Scientist: The target is a MerR family transcriptional regulator from Microbacteriaceae, and the binder is a nanobody.

Target sequence: MTTEQGPNMIMHIGELAEKSKMSLRTIRHYDEVGLLKPSGRSEGGFRLYTADDLDRLLLIRQIKALGFSLEDMADILHIIQTLQSDNAAADTPGTRVKLDGYLEQALERRTKLQDYLARGDEIIATLEALSR

Starting nanobody: QVQLQESGGGLVQAGGSLRLSCTTSGRTALILRLSWFRQAPGEEREFVGAIHKLGGLTDYADSVKGRFTISRDNAKNTFYLQMNSLKTEDTAVYYCAAKLLLRKSGDEEGYYWGQGTQVTVSS

What is the site like?

Colleague: It is mostly helical, with acidic D52 and D55 near hydrophobic L58, L59, L77 and I80, plus an N-terminal loop carrying P7 and M9. Numbering is sequential along each chain and follows no antibody scheme. All structures here are models, so every effect on binding is a prediction, not a measurement. Each candidate is compared with the baseline, the best design so far.

Scientist: What happens with R to Q at position 33 and L to F at position 100?

Colleague: The pair is computed to be unfavorable, so the start remains the baseline. In CDR1, R33 forms a salt bridge with target D55, which neutral glutamine only grazes. In CDR3, position 100 has little contact either way, though binder R103 trades its bonds to target Q84 and D86 for a bridge to D52. The lost charge may matter, but neither mutation is isolated.

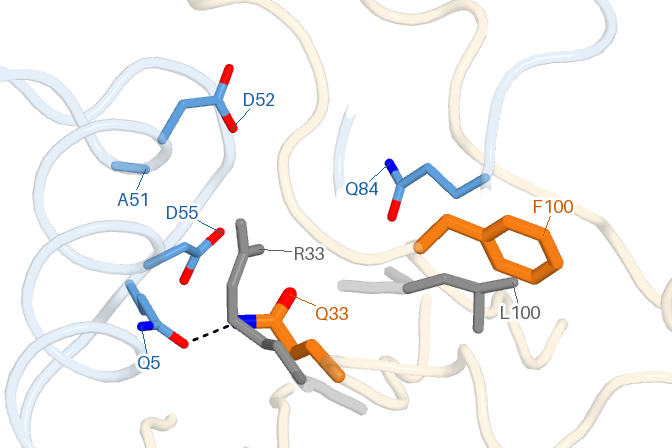
R to Q at position 33 and L to F at position 100, with old side chains gray, new ones orange, and target residues including D55 and Q84 blue. Throughout, dashed lines are the polar contacts of just the one model drawn; the text follows the consensus of the predictions, so the two can differ.

Scientist: And L to I at position 57?

Colleague: That is computed to be favorable and becomes the baseline. This CDR2 residue keeps its contact with target K19 and adds L58. The pose shifts, bringing binder R33 and H52 against target A51 while some framework contacts with the N-terminal loop disappear. Isoleucine's branching may fit this surface better.

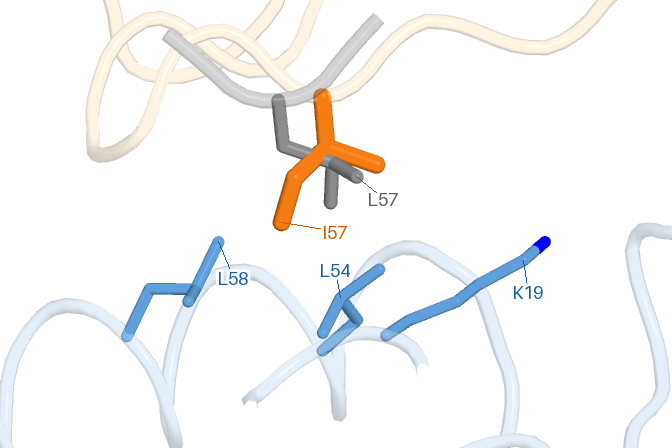
L to I at position 57, with target K19, L54 and L58.

Scientist: What about R to G at position 103?

Colleague: It is computed to be neutral and is not kept. In this baseline, the CDR3 arginine only brushes target Q84 and D86, and glycine is similarly peripheral. There seems to be little to lose.

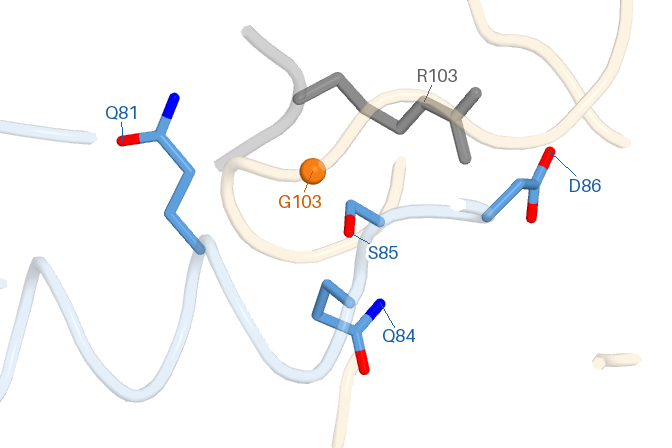
R to G at position 103, near target Q81, Q84, S85 and D86.

Scientist: How does R to N at position 33 fare with L to E at position 102?

Colleague: This candidate is computed to be strongly unfavorable. Baseline R33 bridges to target D52 and D55, while L102 in CDR3 nestles among target R56, L59, L77, I80 and Q81. The variant cannot be placed reliably, so its contacts are unknown. Losing salt bridges and putting a charge in a largely hydrophobic patch are both plausible costs.

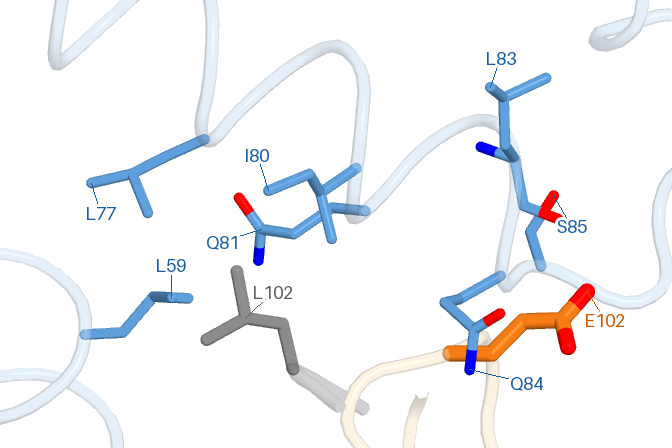
L to E at position 102, laid onto the baseline pose beside target L59, L77 and I80.

Scientist: What does L to P at position 54 do?

Colleague: Proline is computed to be unfavorable, so leucine stays. The binder's L54, in CDR2, rests against target L58, L59 and Q62. Proline misses L59, and the pose shifts, costing contacts with target A51. Its shorter reach or constrained backbone may be responsible.

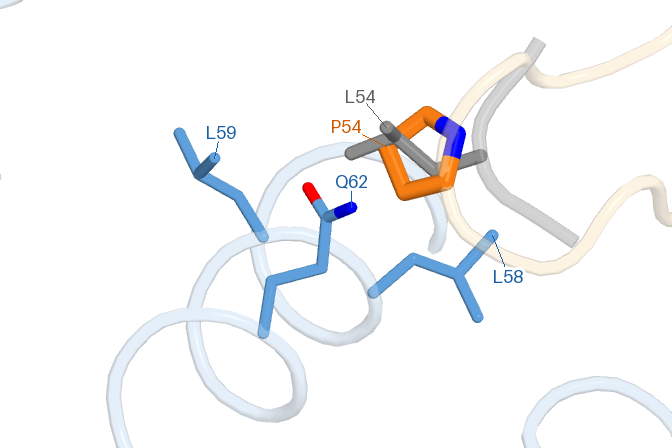
L to P at position 54, with target L58, L59 and Q62.

Scientist: And H to F at position 52?

Colleague: The swap is computed to be neutral, leaving the baseline unchanged. The CDR2 histidine hydrogen-bonds to target D55 and touches target A51, L54 and L58. Phenylalanine gives up the bond but extends its packing to target M9 and D55, which may compensate.

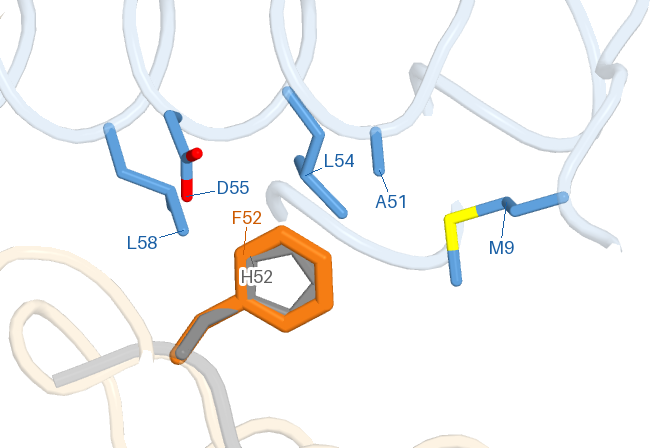
H to F at position 52, among target M9, A51, L54, D55 and L58.

Scientist: What about Y to W at position 111?

Colleague: This too is computed to be neutral and is left out. The CDR3 tyrosine lies against target T3, whereas tryptophan only skims P7. The pose shifts and other binder residues gain contacts with that loop, with no net predicted benefit.

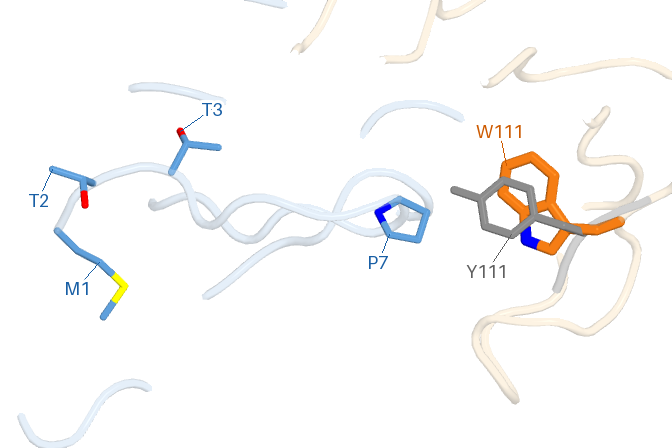
Y to W at position 111, near target M1, T2, T3 and P7.

Scientist: How about L to S at position 32?

Colleague: Serine is computed to be favorable and joins I57 in the baseline. The CDR1 leucine simply rests against target D55, while serine also makes a hydrogen bond to it. A small hydroxyl group probably suits the carboxylate better than a hydrocarbon does, even though binder L101 loses touch with target I80.

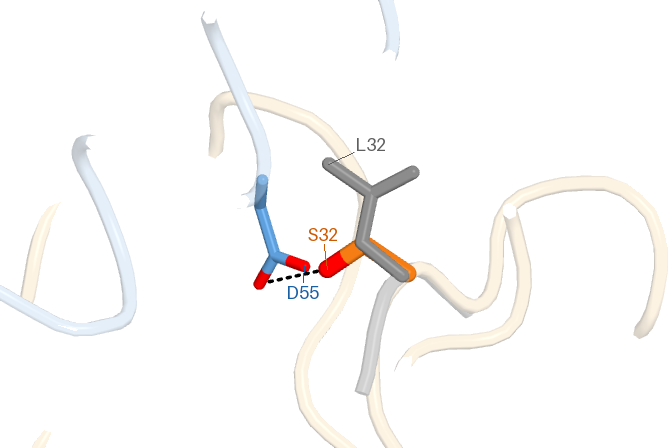
L to S at position 32, beside target D55.

Scientist: And L to S at position 101?

Colleague: Here the mutation is computed to be unfavorable and is dropped. In CDR3, L101 leans on target L59 and makes a backbone hydrogen bond to Q84. Serine scarcely reaches either, and the pose shifts. New polar contacts elsewhere with target D52 and D55 apparently cannot make up the loss.

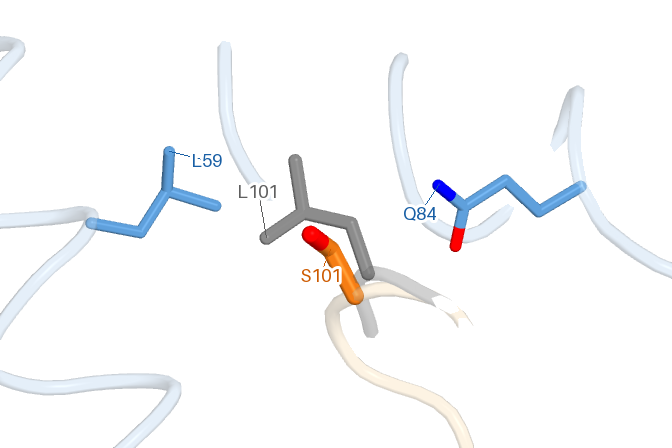
L to S at position 101, with target L59 and Q84.

Scientist: What comes of K to V at position 53 with K to L at position 99?

Colleague: Together they are computed to be favorable, and both carry forward. Position 53, in CDR2, has no stable target contact before or after. In CDR3, K99 gives up its salt bridge to target D52, which leucine hardly touches, while the backbone of binder S105 gains a hydrogen bond to D52. That exchange does not clearly explain the gain, and neither mutation can take the credit alone.

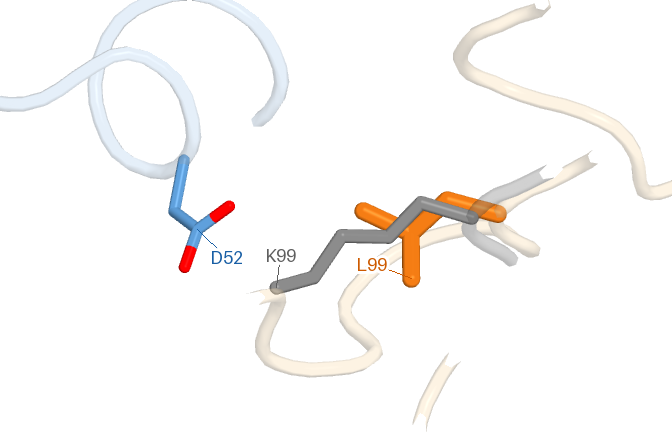
K to L at position 99, beside target D52.

Scientist: What about L to D at position 100 with R to G at position 103?

Colleague: The combination is computed to be unfavorable, so the baseline holds. Position 100 grazes target Q84 either way, and glycine loses the arginine's faint contacts. Binder S105 also loses its hydrogen bonds to target D52. Since glycine alone is neutral on an earlier baseline, the aspartate may be the burden, though it is not isolated.

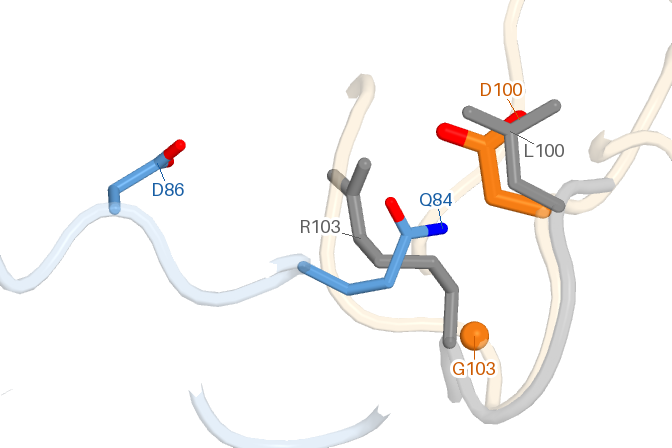
L to D at position 100 and R to G at position 103, near target Q84 and D86.

Scientist: And E to K at position 109?

Colleague: The charge reversal is computed to be neutral and is not adopted. Neither residue at this CDR3 position holds a target contact. A salt bridge appears between binder D59 and target K19 without changing the outcome.

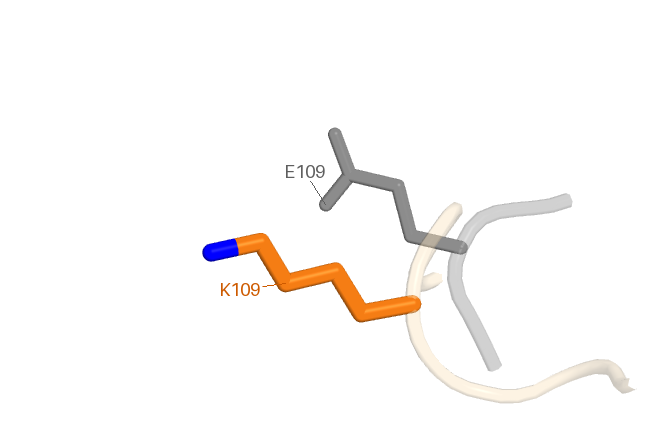
E to K at position 109, with no target residue close enough to draw.

Scientist: How do K to F at position 104 and S to D at position 105 fare?

Colleague: They are computed to be unfavorable, and neither is kept. In CDR3, K104 only brushes target D52, whereas phenylalanine settles against Q81 and S85. But binder S105 hydrogen-bonds to target D52 through both backbone and side chain, and aspartate loses both bonds. Repulsion between the two acids could outweigh the new packing, although the mutations are not separated.

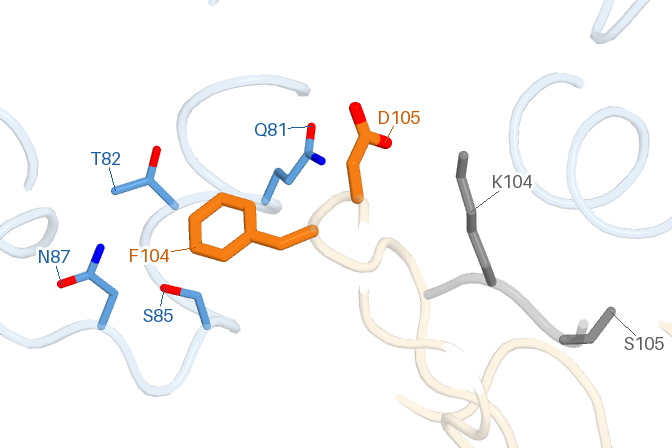
K to F at position 104 and S to D at position 105, with the old binder laid onto the new pose near target Q81 and S85.

Scientist: What about L to R at position 30 with R to P at position 33?

Colleague: That pair is computed to be strongly unfavorable. In CDR1, L30 is only marginally near target Q84, but R33 bridges to D52 and D55 and hydrogen-bonds to the backbone of A51. No dependable pose emerges for the variant. Proline cannot supply those bonds and may distort the loop, though R30 could also contribute.

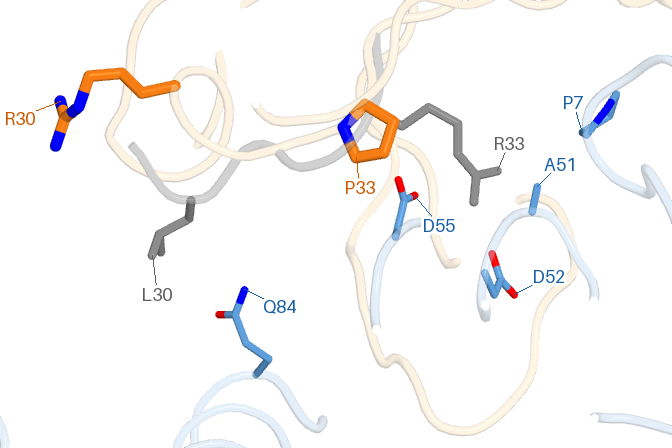
L to R at position 30 and R to P at position 33, laid onto the baseline pose near target A51, D52, D55 and Q84.

Scientist: What does L to P at position 54 do on this baseline?

Colleague: Again it is computed to be unfavorable. Proline retains target L58 and Q62 but loses L59, and binder H52 comes away from target A51. The same losses on two baselines suggest that leucine's reach matters.

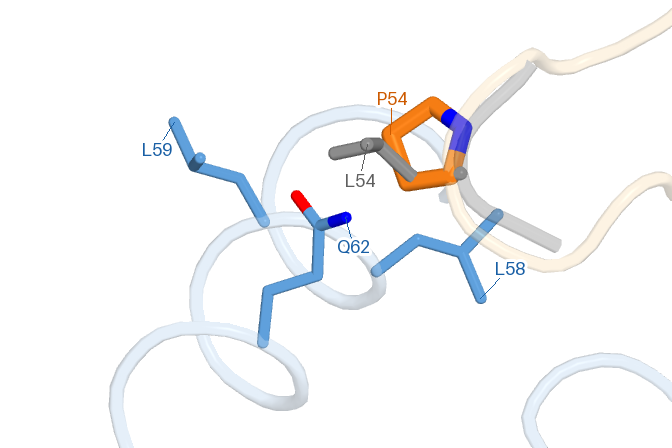
L to P at position 54, beside target L58, L59 and Q62.

Scientist: And R to G at position 103 by itself, on this baseline?

Colleague: It is computed to be neutral, so arginine stays. Light contacts with target D52, Q84 and D86 dwindle to Q84 alone. Binder S105 loses its bonds to target D52 here too, so those bonds seem dispensable, and their loss alone is unlikely to explain the earlier setbacks. The result also points to binder D100, alone or in combination, as the cost in its pair.

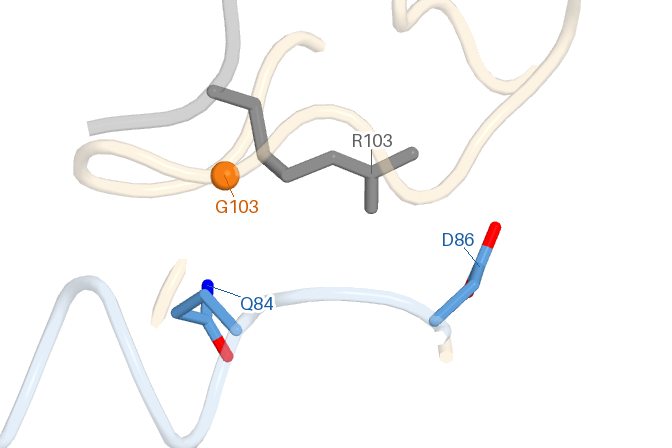
R to G at position 103, near target Q84 and D86.

Scientist: How about H to Y at position 52?

Colleague: Tyrosine is computed to be neutral, and histidine remains. Like phenylalanine, it trades the hydrogen bond to target D55 for broader packing across target M9, A51, L54, D55 and L58. The position appears to accept several aromatic rings.

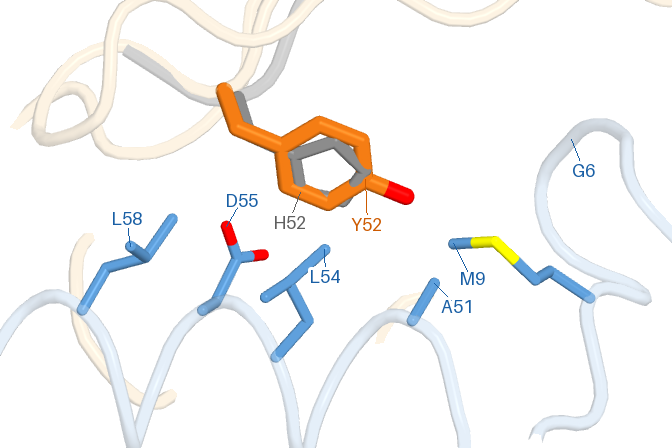
H to Y at position 52, among target M9, A51, L54, D55 and L58.

Scientist: What happens with L to A at position 30 and R to K at position 33?

Colleague: The result is computed to be strongly unfavorable. Position 30 still just grazes target Q84. Lysine keeps the salt bridge to target D55 but loses D52 and A51, and binder L101 loses its backbone bond to target Q84. Arginine's broad guanidinium group can engage several partners at once, so charge alone may be insufficient, though alanine's share is unknown.

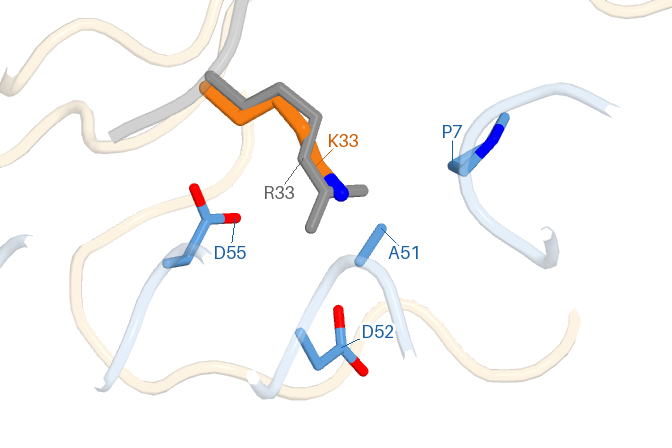
R to K at position 33, with target P7, A51, D52 and D55.

Scientist: Which design ranks best overall?

Colleague: The one carrying S32, V53, I57 and L99. It is computed to be strongly favorable relative to the start, with a confidently predicted interface.

Its sequence: QVQLQESGGGLVQAGGSLRLSCTTSGRTALISRLSWFRQAPGEEREFVGAIHVLGGITDYADSVKGRFTISRDNAKNTFYLQMNSLKTEDTAVYYCAALLLLRKSGDEEGYYWGQGTQVTVSS

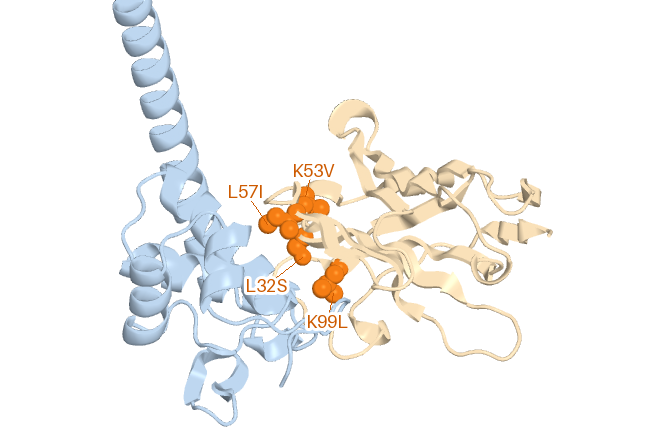
The whole final complex, with the target pale blue, the binder pale orange, and side chains that differ from the start as orange spheres.

Scientist: So what does this target want from a binder?

Colleague: At the target's acidic D52 and D55, the predictions favor arginine at binder position 33, with serine preferred over leucine at 32. Every candidate replacing R33 ranks lower, although each carries a second mutation.

Along the hydrophobic helical surface, they favor aliphatic side chains: binder L54 over target L58 and L59, binder I57 against target K19 and L58, binder L101 on target L59, and binder L102 reaching target L59, L77 and I80. Binder position 52 accepts histidine, phenylalanine or tyrosine, while framework F37 and F47 rest on target P7. Valine at 53 and leucine at 99 are favored as a pair over two lysines, and binder positions 103, 109 and 111 tolerate the single mutations tried.

The predictions argue against proline at binder position 54 and serine at 101. Less certainly, because the evidence comes from paired mutations, they also argue against acidic residues at 100, 102 and 105.